# Tuning a helical minibinder against a PBP domain-containing protein

The target, a PBP domain-containing protein from Pseudomonadota: MLLTDSMPALAGETQVAVIVSSRAPRVAFDRAMLRAIYLKKIFIGQNGRRLIPVNLPPGNPLRDAFSHALIDMRDAQLQEYWNRQYFQGISPPYVLGSQKAVVRFVAGTPGAIGYVWPCHVDSSVHAVLMISLPTPVAGPDPEACPANPQP

The starting design, a 69-residue minibinder: DDDDDELAEILEDLLVNFRYQVYQIIRAFRSKITDKGGDARRIVRHLVRAVAKQAKEFLELLSQVLSSA

Predicted complex (target, then binder):
């Protein structure tokens, strides 16, 4: 057991904040619950309010890392899953174009859930879960957090 | 103005997503017709319910977003 039981965050890993509105009740989420929410297997919260998960676009570095880590399905399996859900009138989470848009939408929409790099969290939203993800390698991310605080 | 521009972008994204989701629902039902060769009335009834459900959820979401703005 030379290695630790859990690998510490390495240079190739970073944290993502799962956020809800600051006006929403602080309900603890775990990873399994979040996966069920993003697969639309859970769509009503404990307070009876509809859950509204939102995504970033495919190809966005954060989106790709989050989806791979959370959903852990091959592309073909996931497509077949959503094809079945479409037949039930159930669609994948809505896609918003940027983390800034995600924060604005989540802050103002009861039941909404999103994910952003931690530097995008402001007083309008609460981080209810932090997830370690592999640092995205898909390309430049204009909304990536700086290594140091910006001036 | 910046808040109005950001809201407009969010609303446009939602609208684009809604159109795509309705298209995908319709496409899924066309595939079921081909696969089953079956009861067209039942399949169309299911399609109507699925589209209505999607539309109801979308309109509710729009109402929430606009009332929060």
């Amino acid at each position: 057991m030379l290695l630790t039981d859990s690998m510490p965050a390495l240079a190739g890993e970073t944290q993502v904040a799962v956020i809800v509105s600051s006006r929403a009740p602080r309900v603890a989420f775990d990873r399994a619950m979040l996966r069920a929410i993003y697969l639309k297997k859970i769509f009503i919260g404990q307070n009876g309010r509809r859950l509204i998960p939102v995504n970033l676009p495919p190809g966005n570095p954060l989106r790709d890392a989050f989806s791979h880590a959370l959903i852990d399905m091959r592309d073909a399996q996931l497509q077949e899953y959503w094809n079945r859900q479409y037949f039930q009138g159930i669609s994948p989470p809505y896609v918003l174009g940027s983390q800034k848009a995600v924060v604005r939408f989540v802050a103002g929409t009861p039941g909404a859930i999103g994910y952003v790099w931690p530097c995008h969290v402001d007083s309008s939203v609460h981080a209810v879960l932090m997830i370690s993800l592999p640092t995205p390698v898909a390309g430049p991310d204009p909304e990536a957090c700086p290594a140091n605080p910006q001036p | 103005d910046d808040d109005d521009d950001e809201l407009a972008e969010i609303l446009e994204d939602l609208l684009v997503n809604f159109r795509y989701q309705v298209y995908q629902i319709i496409r899924a039902f066309r595939s079921k017709i081909t696969d089953k060769g079956g009861d067209a009335r039942r399949i169309v009834r299911h399609l109507v319910r699925a589209v209505a459900k999607q539309a109801k959820e979308f309109l509710e979401l729009l109402s929430q977003v606009l009332s929060s703005a």

The site ran from the target's helical Tyr86 and Phe87, through a loop spanning Gly89 to Ser98, to a helix bearing Ala101, Arg104 and Phe105. Target loops around Arg50 and Pro110 bordered it, and two binder helices faced it.

All structures and outcomes here were computed, and none was measured in an experiment. Below, target residues are labelled as such, and all others belong to the binder.

1. In p.Asp13Ala + p.Lys32Leu, the original Asp13 had touched target Leu96 and hydrogen-bonded to the backbone of target Gly97, while Lys32 had rested against target Phe87. The result was a predicted loss. Both replacements kept their packing, but alanine could not make the hydrogen bond, a likely cause.

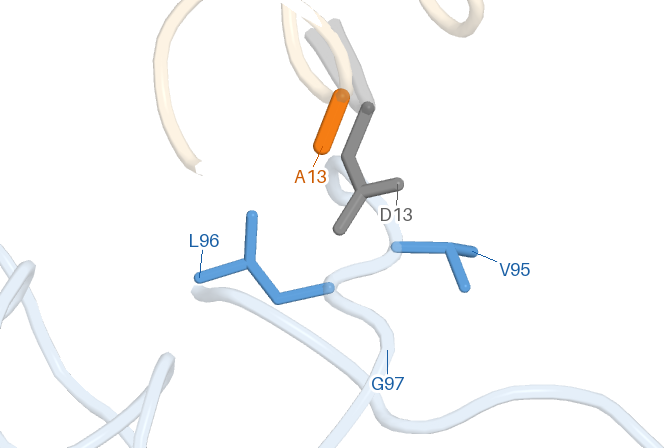
Binder p.Asp13Ala beside target Leu96 and Gly97, with the old side chain gray, the new one orange and target residues blue. Only one of the repeated predictions is pictured each time, with dashes for its possible hydrogen bonds; a bond that most other predictions lack is treated as absent in the text.

2. The variant p.Asp13Glu + p.Glu57Val lengthened the same aspartate and replaced a glutamate that had grazed target Arg50. It was predicted to be deleterious. Glu13 preserved the aspartate's contacts and Val57 stayed marginal, so the contacts offered no clear explanation.

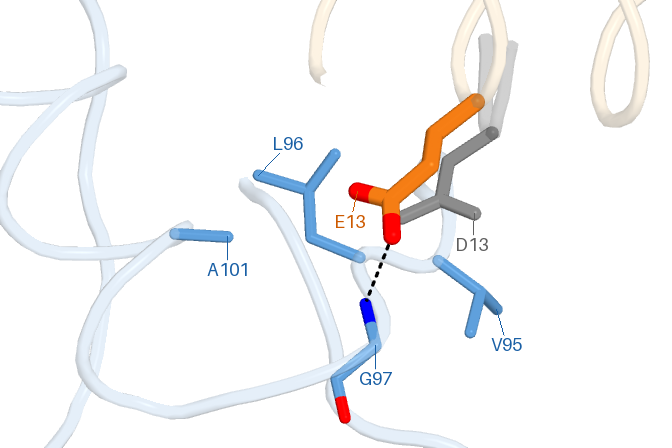
Binder p.Asp13Glu with target Val95, Leu96, Gly97 and Ala101.

3. Before p.Ala28Lys + p.Phe29Ser + p.Ser68Gly, Ala28 had skimmed target Asn83, Tyr86 and Phe87, Phe29 had leaned on target Phe87, and Ser68 had hydrogen-bonded to target Gly108. A predicted loss followed. Lys28 bonded to target Asn83, apparently too little to offset the faded aromatic contact and the missing Ser68 bond.

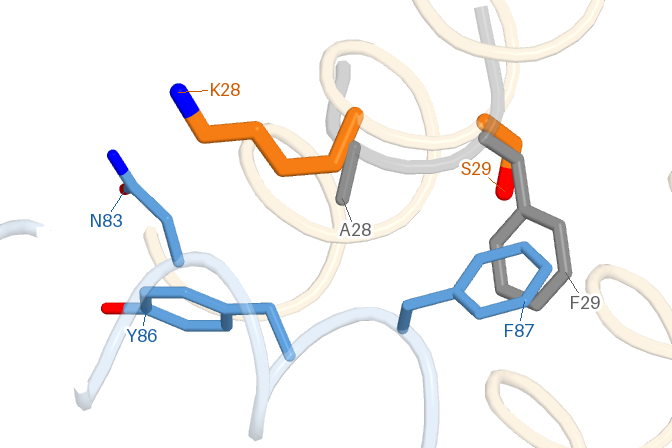
Binder p.Ala28Lys + p.Phe29Ser with target Asn83, Tyr86 and Phe87.

4. The pair p.Glu6Gln + p.Leu7Phe replaced a glutamate salt-bridged to target Arg104 and a leucine just reaching that arginine. It was predicted to be neutral and was not kept. Gln6 bonded to the backbone of target Ala101 and Phe7 lay against target Arg104, perhaps compensating for the lost charge pair.

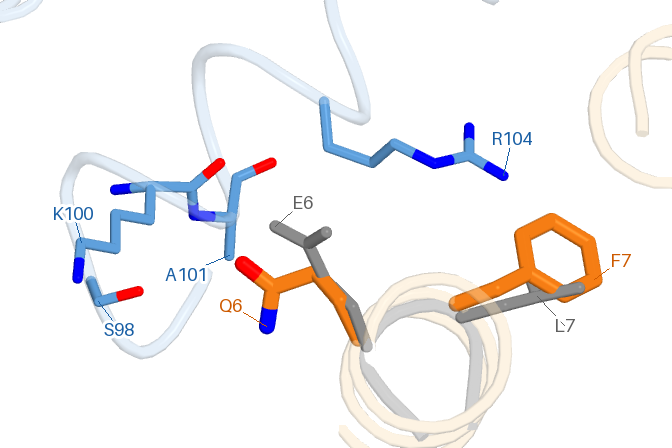
Binder p.Glu6Gln + p.Leu7Phe with target Lys100, Ala101 and Arg104.

5. With p.Gln21Glu + p.Ala50Asp + p.Gln54His, the changes faced the central loop. Gln21 had hydrogen-bonded to the backbone of target Pro92 and Gln54 to target Ser91, while Ala50 sat near target Gly89. The predicted loss was large. Glu21 and His54 touched target Ser91, but both bonds were gone, and Asp50 added little. Acidic side chains probably suited this loop poorly, since carboxylates cannot donate hydrogen bonds to backbone carbonyls.

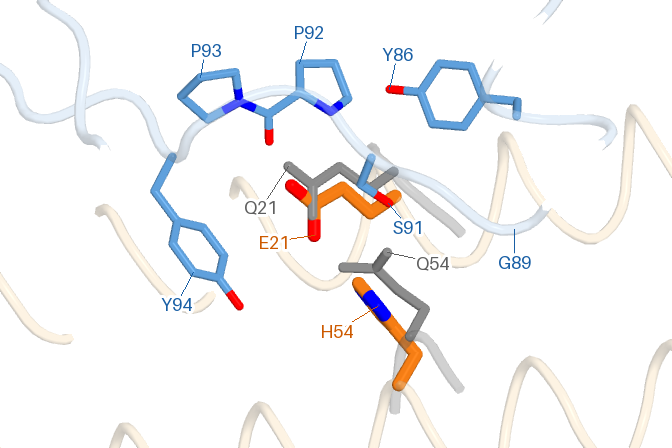
Binder p.Gln21Glu + p.Gln54His with target Ser91, Pro92 and Tyr94.

6. The substitutions p.Leu7Glu + p.Glu57Tyr + p.Leu61Thr altered two peripheral residues and Leu61, which had nestled among target Ile52, Tyr94 and Phe105. They were predicted to be strongly deleterious. The binder shifted, Glu7 had no steady partner, and Tyr57 met target Tyr94, which Thr61 hardly reached. A small polar residue probably left the hydrophobic patch underfilled.

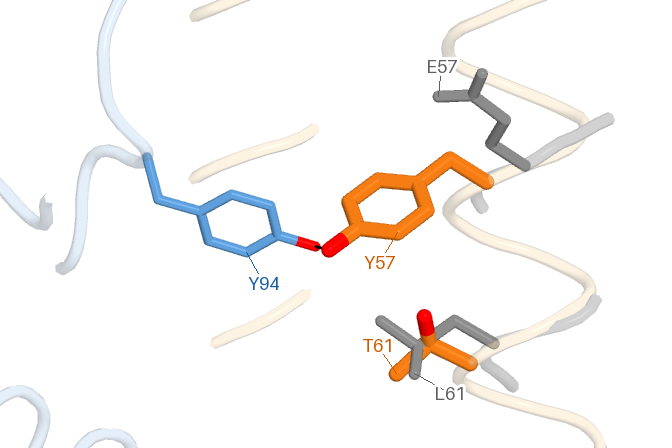
Binder p.Leu61Thr + p.Glu57Tyr near target Tyr94, with the old binder laid onto the new pose.

7. In p.Asp3Leu + p.Phe29Leu + p.Glu57Lys, Asp3 had bonded through its backbone to target Arg104, Phe29 had touched target Phe87, and Glu57 had lain near target Arg50. This brought a predicted loss. Of the three, only Leu29 held contact, and the binder moved, breaking Glu6's salt bridge. Repulsion between Lys57 and target Arg50 may have contributed.

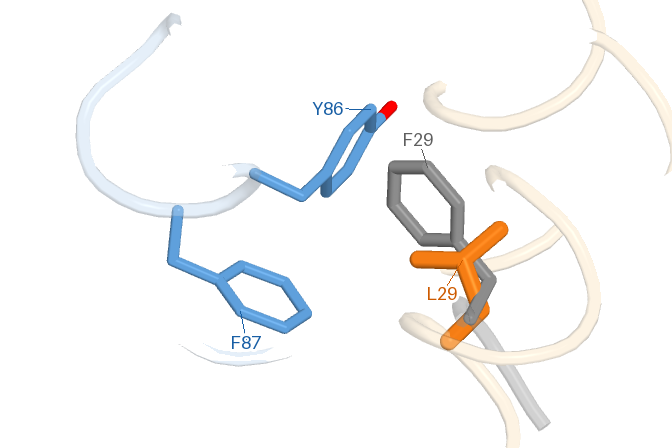
Binder p.Phe29Leu near target Tyr86 and Phe87, with the old binder laid onto the new pose.

8. Still on the starting design, p.Ile25Tyr + p.Gln64Tyr replaced an isoleucine touching target Tyr86 and a glutamine loosely approaching target Thr109 and Pro110. A predicted gain made this the best design so far. Tyr25 retained the old contact and hydrogen-bonded to the backbone of target Gly89 and Ser91, while Tyr64 settled against target Thr109 and Pro110. Either ring could have helped by covering more surface, with Tyr25 also offering the loop a hydroxyl.

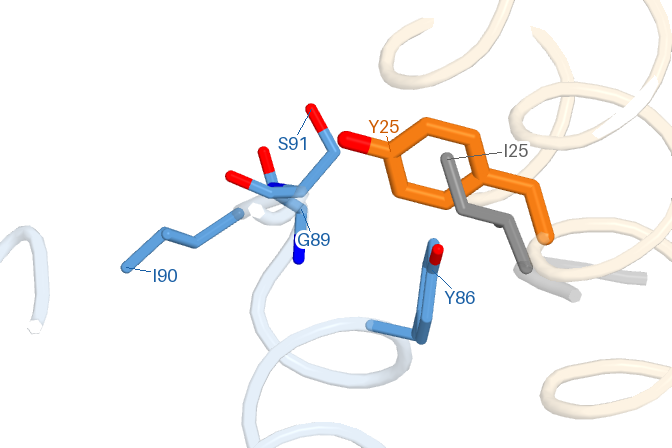
Binder p.Ile25Tyr with target Tyr86, Gly89 and Ser91.

9. With both tyrosines carried forward, p.Asp13Arg + p.Glu57Pro replaced the partner of target Gly97 and a glutamate now salt-bridged to target Arg50. The outcome was a large predicted loss. Arg13 still touched target Leu96, but both polar interactions disappeared. Proline may also have distorted the second helix.

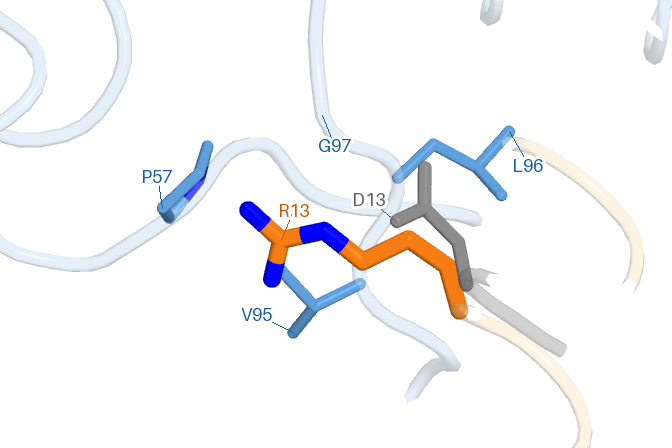
Binder p.Asp13Arg with target Val95, Leu96 and Gly97.

10. The variant p.Leu7Ala + p.Asn17Ser + p.Ala69Val changed two residues fringing target Arg104, plus Asn17, which had contacted target Tyr94 and Val95. It was predicted to be deleterious. Ser17 kept the hydrogen bond to the backbone of target Val95 with less packing, Ala7 remained marginal, and Val69 had no steady partner. Indirect effects may have mattered, as Glu60 lost its salt bridge to target Arg50 and Leu61 left target Ile52.

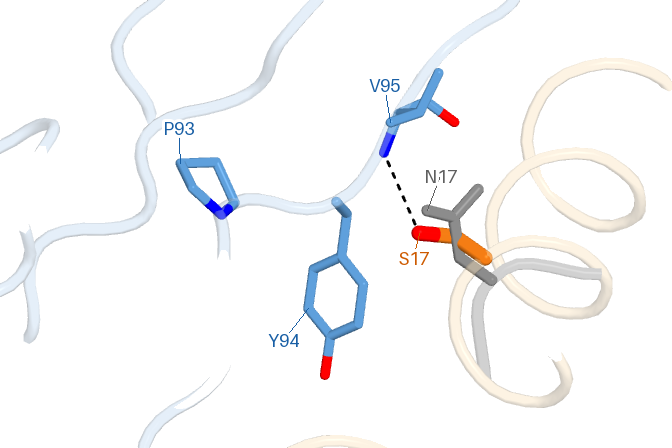
Binder p.Asn17Ser with target Pro93, Tyr94 and Val95.

11. Before p.Leu7His + p.Ile10Val + p.Asp13Gln, Leu7 had been peripheral, Ile10 had sat against target Ala101 and Arg104, and Asp13 had bonded to target Gly97. A large predicted loss resulted. His7 stayed peripheral, Val10 traded target Arg104 for target Phe105, and Gln13 kept the bond. Reduced bulk at 10 or lost charge at 13 could have contributed, though the contacts did not readily explain the size.

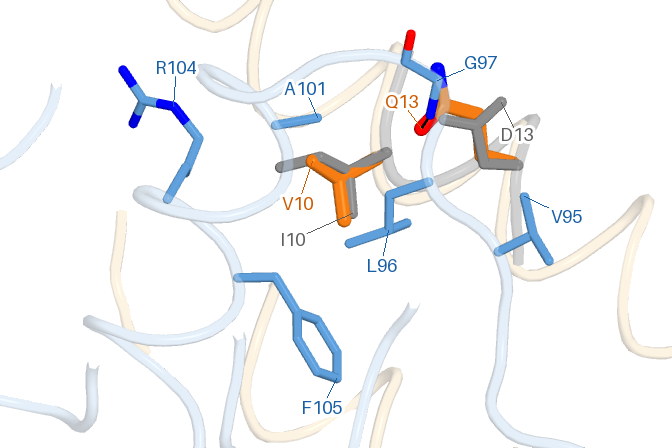
Binder p.Ile10Val + p.Asp13Gln with target Gly97, Ala101, Arg104 and Phe105.

12. The pair p.Tyr25Asp + p.Glu57Trp replaced the tyrosine spanning target Tyr86, Gly89 and Ser91 and the glutamate paired with target Arg50. It was predicted to be strongly deleterious. Trp57 spread over target Arg50, Ile52 and Tyr94 without a salt bridge, while Asp25 scarcely reached target Tyr86. Aspartate was probably too short to engage the loop.

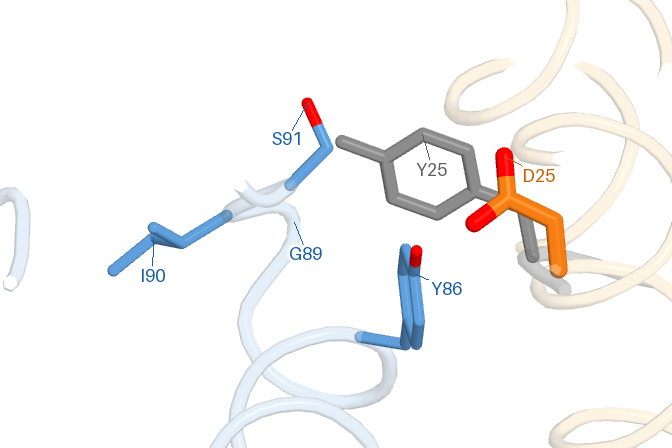
Binder p.Tyr25Asp with target Tyr86, Gly89 and Ser91.

13. In p.Glu6Tyr + p.Lys53Thr + p.Ala69Gln, Glu6 had paired with target Arg104, Lys53 had bonded to the backbone of target Gly89, and Ala69 had been marginal. The variant gave a predicted loss. Tyr6 leaned on target Lys100 and the other two found no steady partner, suggesting that the new packing did not repay the lost polar interactions.

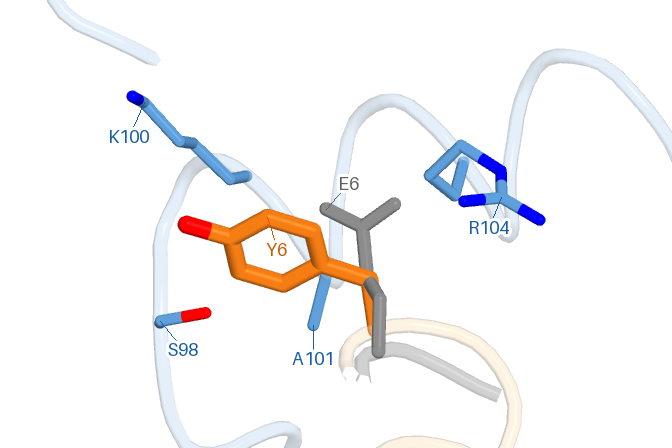
Binder p.Glu6Tyr with target Lys100, Ala101 and Arg104.

14. The substitutions p.Asn17Ser + p.Gln21Ala + p.Ala50Phe changed residues that had, respectively, bonded to target Val95, touched target Ser91 and grazed target Gly89. Predicted to be beneficial together, all three entered the best design so far. Ser17 kept its bond, Ala21 receded, and Phe50 covered target Phe87, Gln88 and Gly89. Leu14 also reached target Leu96, and Ala28 met target Phe87. The new ring was a plausible contributor, but no variant isolated it.

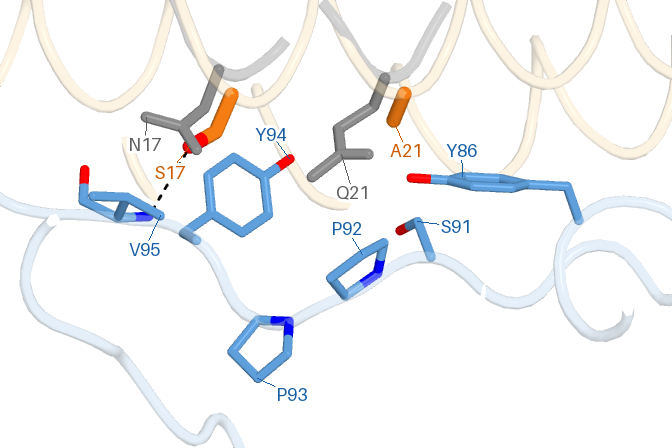
Binder p.Asn17Ser + p.Gln21Ala with target Ser91, Tyr94 and Val95.

15. On that background came p.Tyr20His + p.Ile26Thr + p.Lys32Leu. Tyr20 had brushed target Tyr86, Ile26 had lacked steady target contact, and Lys32 had touched target Phe87. There was a predicted loss. The replacements made much the same contacts, leaving the cause unclear, although Leu14 parted from target Leu96.

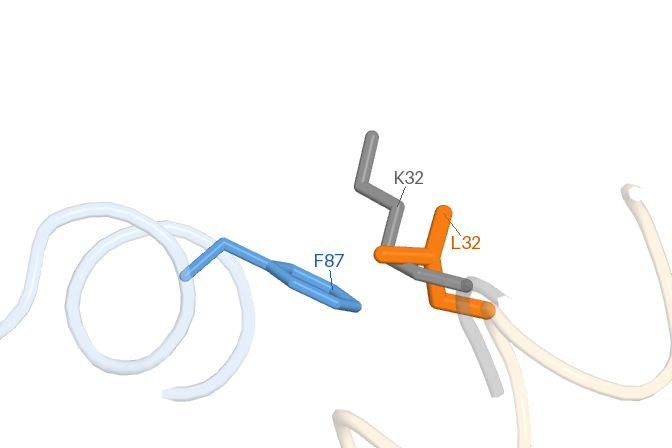
Binder p.Lys32Leu beside target Phe87.

16. The variant p.Phe18Ala + p.Tyr64Leu exchanged one ring skimming target Tyr94 and another lying against target Thr109 and Pro110. Its predicted loss was large. Ala18 made no steady contact, Leu64 retained only target Pro110, and Glu57's salt bridge vanished. Reduced coverage of the target or poorer packing within the binder could have been responsible.

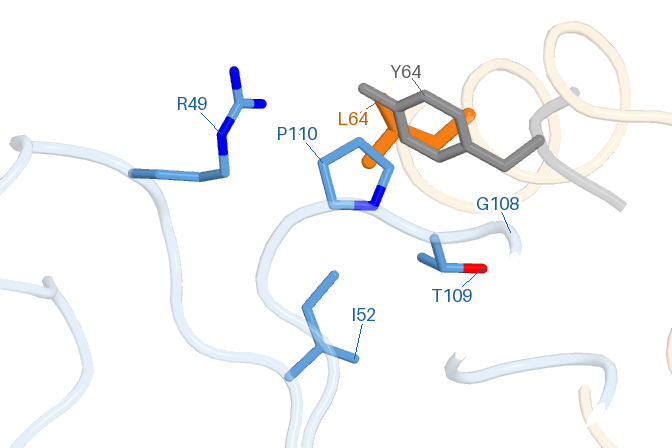
Binder p.Tyr64Leu with target Gly108, Thr109 and Pro110.

17. In p.Ala21Gly + p.Tyr64Asn, the same tyrosine changed alongside an alanine lightly touching target Tyr86 and Ser91. The pair was predicted to be strongly deleterious. Asn64 bonded to the backbone of target Gly108 but gave up the ring's packing, and flexible Gly21 may have loosened the first helix.

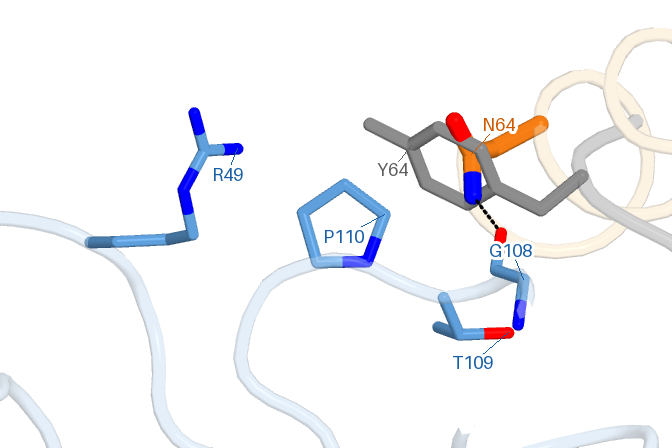
Binder p.Tyr64Asn with target Gly108, Thr109 and Pro110.

18. The pair p.Ser31Lys + p.Tyr64Asn replaced a serine at the edge of target Phe87 and, again, the ring against target Thr109 and Pro110. This was a predicted loss. Lys31 had no steady partner, and Asn64 again bonded to target Gly108. The repeat suggested that this bond was a poor exchange for aromatic packing, and the smaller loss hinted that Gly21 had carried its own cost.

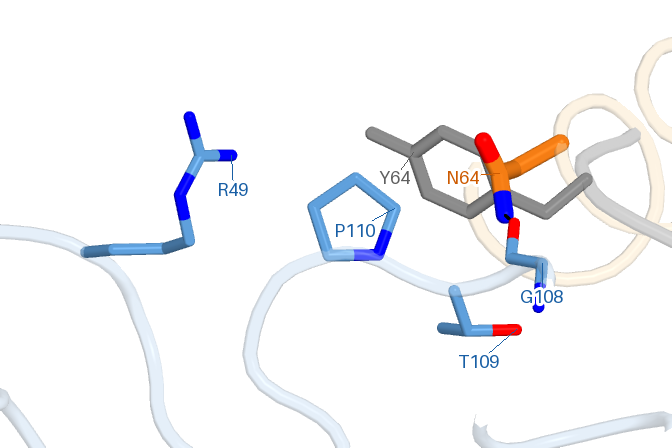
Binder p.Tyr64Asn with target Arg49, Gly108, Thr109 and Pro110.

The overall best was variant 14, carrying p.Asn17Ser + p.Gln21Ala + p.Ile25Tyr + p.Ala50Phe + p.Gln64Tyr. It was a predicted gain over the start, with a confidently modelled interface.

Its sequence: DDDDDELAEILEDLLVSFRYAVYQYIRAFRSKITDKGGDARRIVRHLVRFVAKQAKEFLELLSYVLSSA

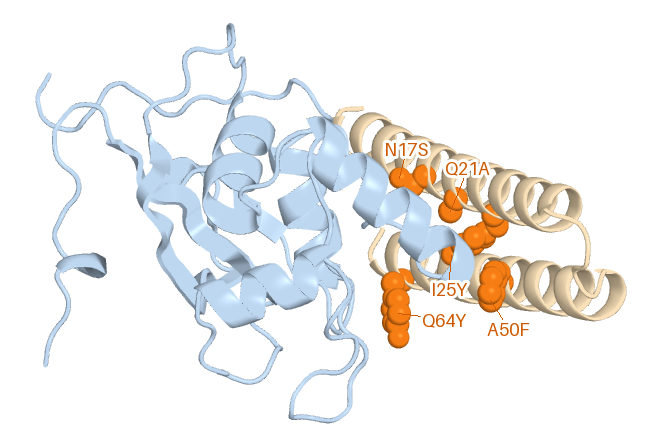
The final complex, with the target pale blue, the binder pale orange and side chains that differ from the start as orange spheres.

For this target, the predictions favored aromatic side chains around a hydrophobic center, although substitutions always came in groups, so individual roles remained inferences. Tyr25 and Phe50 covered the target's Tyr86 to Gly89 stretch, and Tyr64 covered target Thr109 and Pro110. Between them, Leu14 and Leu61 met target Tyr94 and Phe105, supported by Ile10 and Val65.

The favored polar contacts were hydrogen bonds to the central loop from Asp13, Ser17, Tyr25, Lys53 and Gln54, and salt bridges from Glu57 and Glu60 to target Arg50. Glu6 paired with target Arg104, though glutamine was tolerated there alongside Phe7. The predictions argued against shrinking positions 25, 61 or 64, replacing Asp13 or Glu57, adding acids at 21, 25 or 50, and putting proline or glycine into the helices.